An arginine on a long helix, flanked by leucine and valine side chains and close to an aspartate-bearing loop, marks this site on the target, an OmpA-like domain-containing protein from unclassified Elusimicrobiota. None of these binders has been made or assayed, so every structure and outcome is computed.

Target sequence: MRGKLYQWFYFLVVVVFGCACSGSRRSDADREEARRAGLELQSIMDMVVSKQVPAIEFEFDSDKLLEPSFRTLDMVAEILLKHRTLKLTVTGHADDVGAEEYNKKLSLRRAVAVKSYLVLKGVYPDFIRVYGYGKSLLLVNETSDKARALNRRVEFQITTRNWESVY

Starting minibinder, 75 residues: MKAEEYIEKLKEMLENLDFSDEDEFDEFMDLLEEALDYFGKNREEIPKSDLKEFFELVQEVSEEFKKKEKEEAEE

The binder meets the target mainly through its second and third helices. Each variant is built on the current lead and compared with it, beginning with the starting design.

What does F55S+Q59I do in helix 3?

Prediction: The modelled interaction gets much weaker. Binder F55 lies against target F70, S116, Y117 and L120, while binder Q59 hydrogen-bonds to the backbone of target L65. The variant cannot be placed reliably on the target. Serine probably leaves the hydrophobic patch uncovered, and isoleucine cannot form a side-chain hydrogen bond.

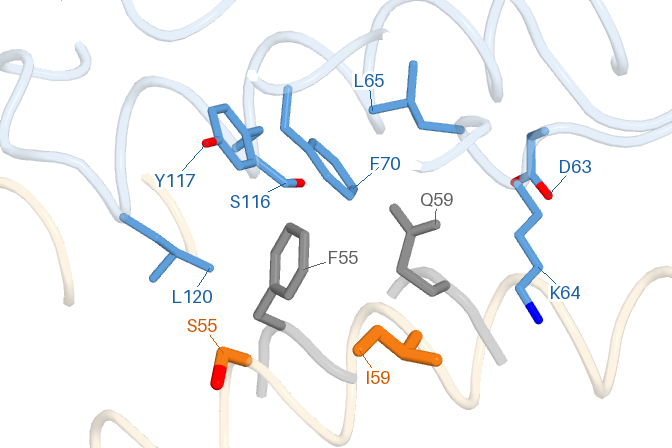
F55S+Q59I near target D63, K64, L65, F70, S116, Y117 and L120, with old side chains gray, new ones orange and target residues blue. Only one of the repeated predictions is pictured each time, with dashes for its possible hydrogen bonds; the text counts only contacts that most of the models share.

How does F25L+F55W fare?

Prediction: The pair is expected to impair binding severely. Binder F25, in helix 2, rests on target K105, but no dependable complex emerges after the mutations. Tryptophan may be too bulky for the F55 patch, or leucine too small to replace F25.

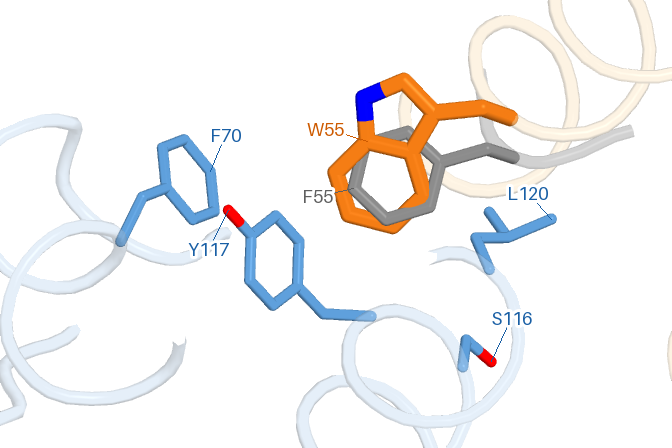
F55W beside target F70, S116, Y117 and L120.

Does S49E, early in helix 3, make a difference?

Prediction: Computed binding is about the same, and the mutation is not kept. Neither side chain touches the target consistently, although a salt bridge appears elsewhere, between binder E22 and target K105.

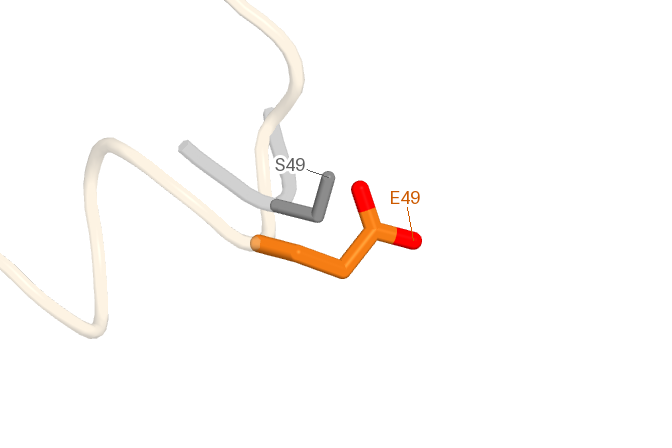
S49E, with no target residue near enough to draw.

What follows from L36M+Q59D?

Prediction: The modelled interaction gets weaker. In helix 2, methionine touches target K115, S116 and V119 just as leucine does. Binder D59 loses the hydrogen bond to target L65, the likelier cause, even though binder E69 gains a salt bridge with target R109.

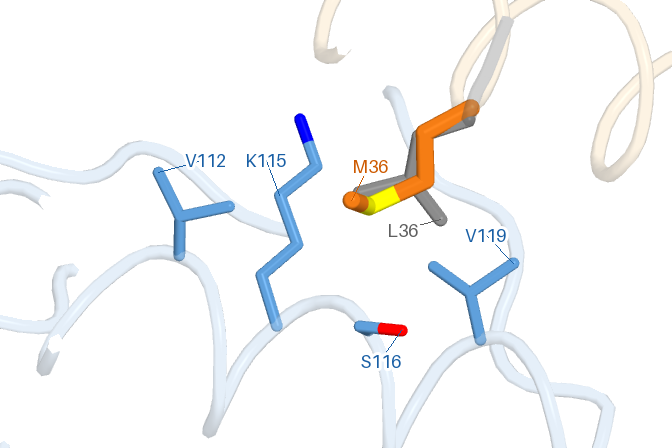
L36M among target V112, K115, S116 and V119.

What is the effect of E22D+K52I?

Prediction: The pair is predicted to improve binding and becomes the current lead. In helix 2, the shorter aspartate remains near the like charge of target E101 but forms a salt bridge with target K105. Binder K66 also gains a hydrogen bond to the backbone of target F60. Position 52, in helix 3, has no lasting contact either way, so the bridge is a plausible explanation, though neither mutation is tried alone.

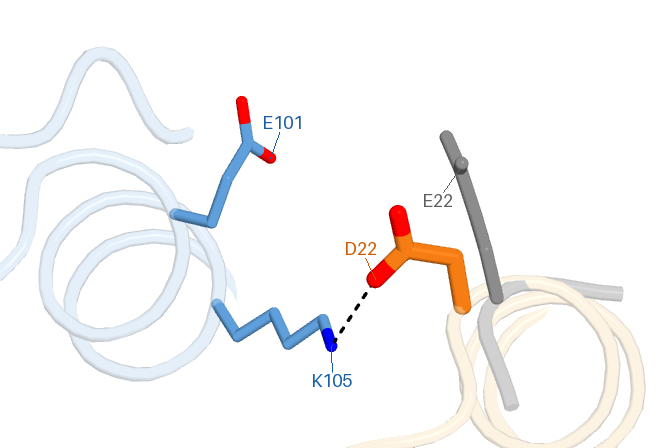
E22D with target E101 and K105.

How does D22W+V61T compare?

Prediction: Modelled binding weakens. Tryptophan leans on target E101, K104 and K105 but gives up the salt bridge, suggesting that charge matters more than bulk here. In helix 3, threonine loses valine's faint contact with target D63 and R109. Other contacts shift too, including the loss of binder F55's contact with target F70.

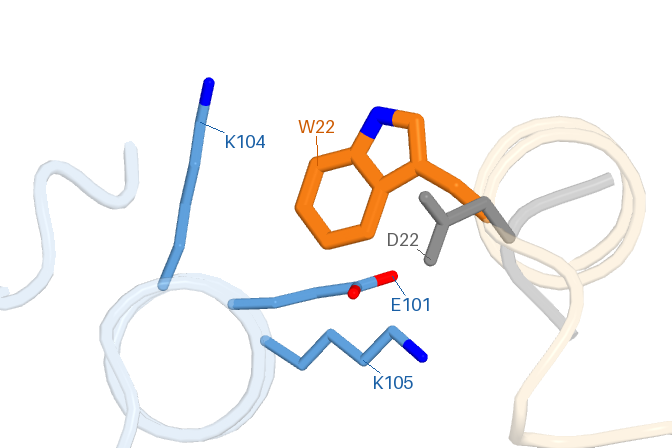
D22W next to target E101, K104 and K105.

What happens with L51R in helix 3?

Prediction: The modelled interaction gets stronger, and L51R joins the current lead. Both leucine and arginine only graze target L120, so the contacts do not explain the gain.

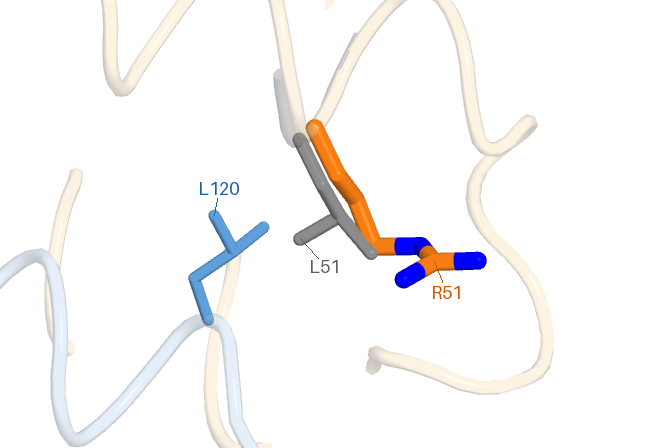
L51R near target L120.

What about D21E, in the loop before helix 2?

Prediction: Expected binding is essentially unchanged, and the current lead stands. Aspartate brushes target K105, whereas glutamate has no regular partner. Binder F65 gains contact with target R109, to no evident benefit.

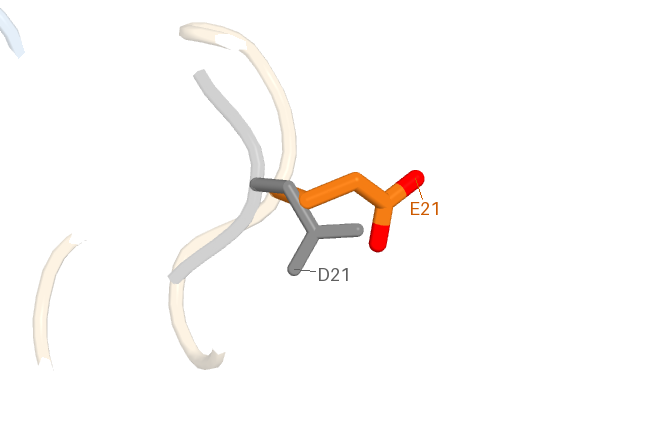
D21E, with no target residue within drawing range.

How does the interface respond to F55E?

Prediction: This mutation is predicted to impair binding greatly. Glutamate keeps contact with target L120 but loses F70, S116 and Y117, and binder F25, L32 and V58 each lose some packing as well. A charged group appears to be a poor substitute for an aromatic ring on this largely hydrophobic patch.

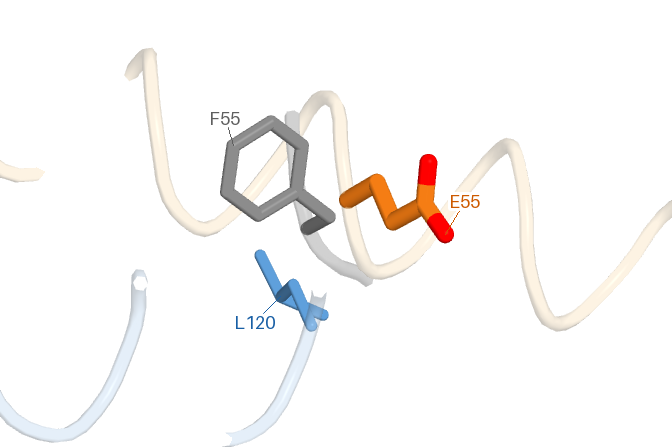
F55E and target L120, with the old binder overlaid on the new pose.

What comes of V58Y+V61G in helix 3?

Prediction: The computed interaction gets far weaker. Binder V58 fits against target A113 and S116. Tyrosine touches target V112 and A113 and hydrogen-bonds to D63 and the R109 backbone, while glycine gives up valine's contact with R109. Binder E60 and S62 lose contacts with the target loop. The ring may crowd the interface, and glycine may loosen the helix.

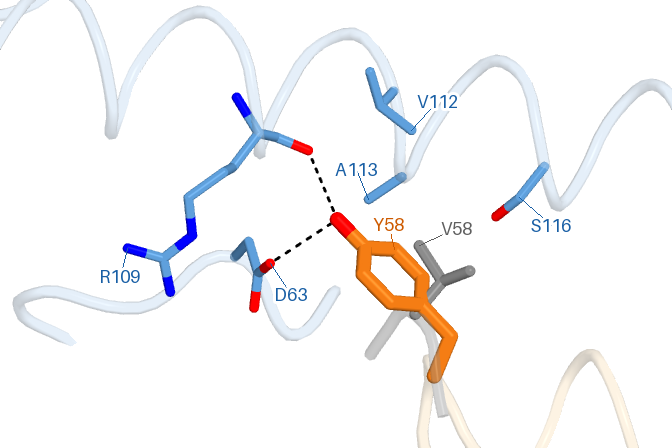
V58Y among target D63, R109, V112, A113 and S116.

Where does L32W, in helix 2, take the design?

Prediction: Modelled binding falls sharply. Tryptophan retains leucine's contact with target V112 and adds a hydrogen bond to target S116. However, binder F25 leaves target L108, and binder R43 leaves target L120 and G122. The larger side chain probably shifts helix 2, at a cost the new contacts do not repay.

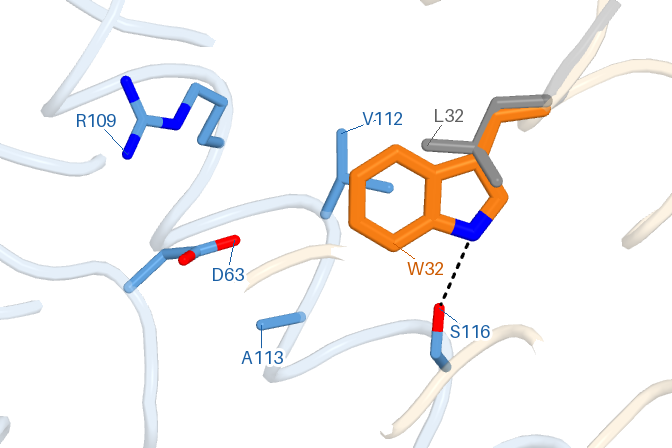
L32W with target D63, R109, V112, A113 and S116.

What does K66F change, late in helix 3?

Prediction: The modelled interaction becomes much weaker. Lysine hydrogen-bonds to the backbone of target D61, while phenylalanine can only rest against that residue. Binder S62 also loses hydrogen bonds to target R109 and the D63 backbone. This loop seems to need a hydrogen-bond donor.

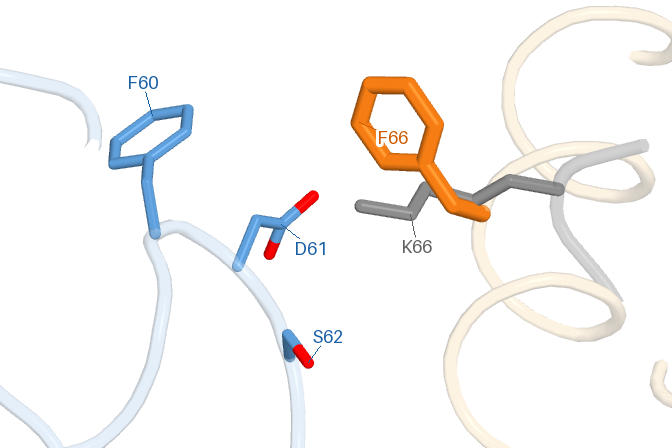
K66F beside target F60, D61 and S62.

How does R43Y+K66N turn out?

Prediction: A large loss of binding is predicted. Like arginine, tyrosine in helix 2 hydrogen-bonds to the backbone of target L120 and touches G122, and it adds contact with K121. Asparagine preserves the bond to target D61. Binder E63 replaces E60 as the salt-bridge partner of target K64. These contacts explain little, though removing positive charges may matter.

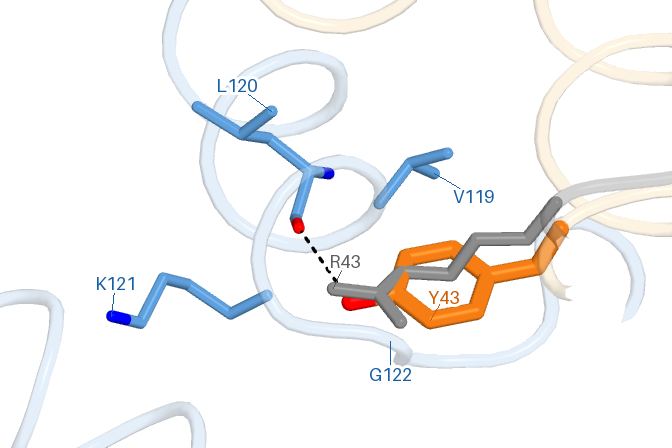
R43Y near target V119, L120, K121 and G122.

What results from V61M+F65E in helix 3?

Prediction: Together they are predicted to improve binding, and both enter the current lead. Methionine extends valine's packing on target R109 to target D63. Glutamate trades phenylalanine's glancing contact with target Y102 for a salt bridge with R109. A flexible nonpolar chain and an acid plausibly suit the arginine's long stem and charged tip, but their contributions cannot be separated.

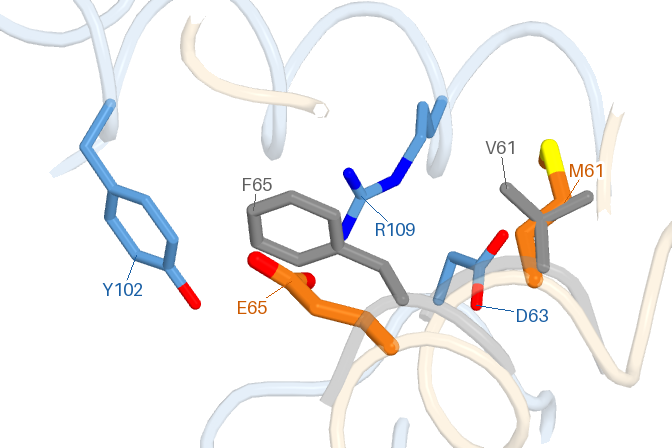
V61M+F65E with target D63, Y102 and R109.

What does the binder mutation S62R do in helix 3?

Prediction: The computed interaction gets weaker, so serine stays. Binder S62 hydrogen-bonds to target D63 and R109. Arginine instead forms a salt bridge and a hydrogen bond with target D61, but brings positive charge near R109. Binder Q59 and K66 lose their bonds to the target loop's backbone, suggesting that a small residue lets this helix sit close.

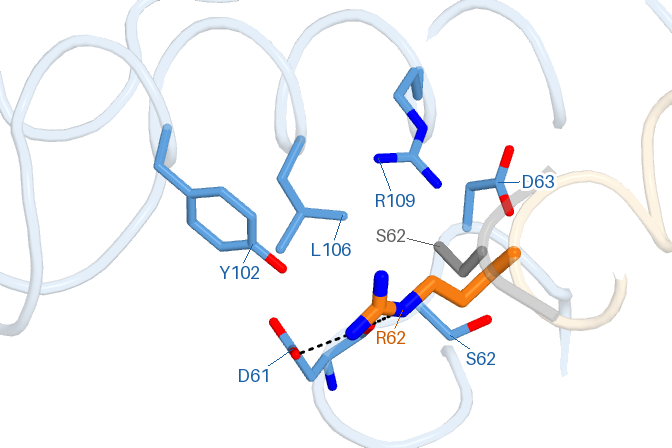
S62R among target D61, S62, D63, Y102, L106 and R109.

The best design carries E22D+L51R+K52I+V61M+F65E. It is predicted to bind far better than the starting design, and its interface is modelled with confidence.

Final sequence: MKAEEYIEKLKEMLENLDFSDDDEFDEFMDLLEEALDYFGKNREEIPKSDRIEFFELVQEMSEEEKKKEKEEAEE

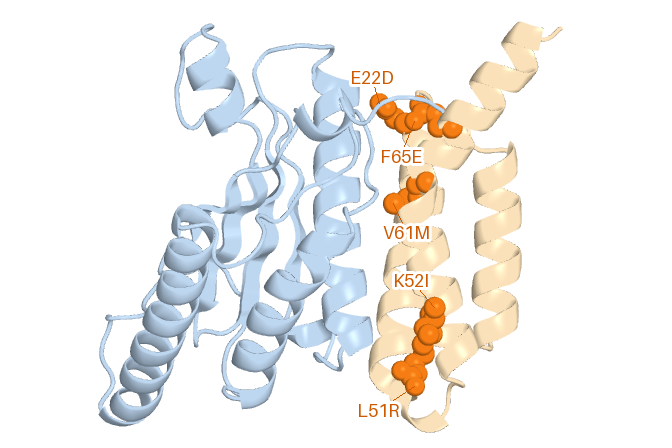
The whole final complex, with the target pale blue, the binder pale orange and mutated side chains as orange spheres.

The predictions favor a hydrophobic center of well-fitted side chains. Binder F55 covers target F70, Y117 and L120, while binder F25, M29, L32, L36 and V58 line the target helix. Around them, binder acids at 22, 33 and 65 pair with target K105, K115 and R109, respectively, and binder M61 lies against that arginine.

Polar side chains hold the edges. Binder Q59, a small S62 and K66 hydrogen-bond to the target loop spanning F60 to L65, while binder K41 pairs with target D126 and binder R43 bonds to the target L120 backbone. The models argue against replacing F55, adding bulk at 32 or 62 and possibly 58, and giving up hydrogen bonds to the loop, even when the substitute makes new contacts of its own.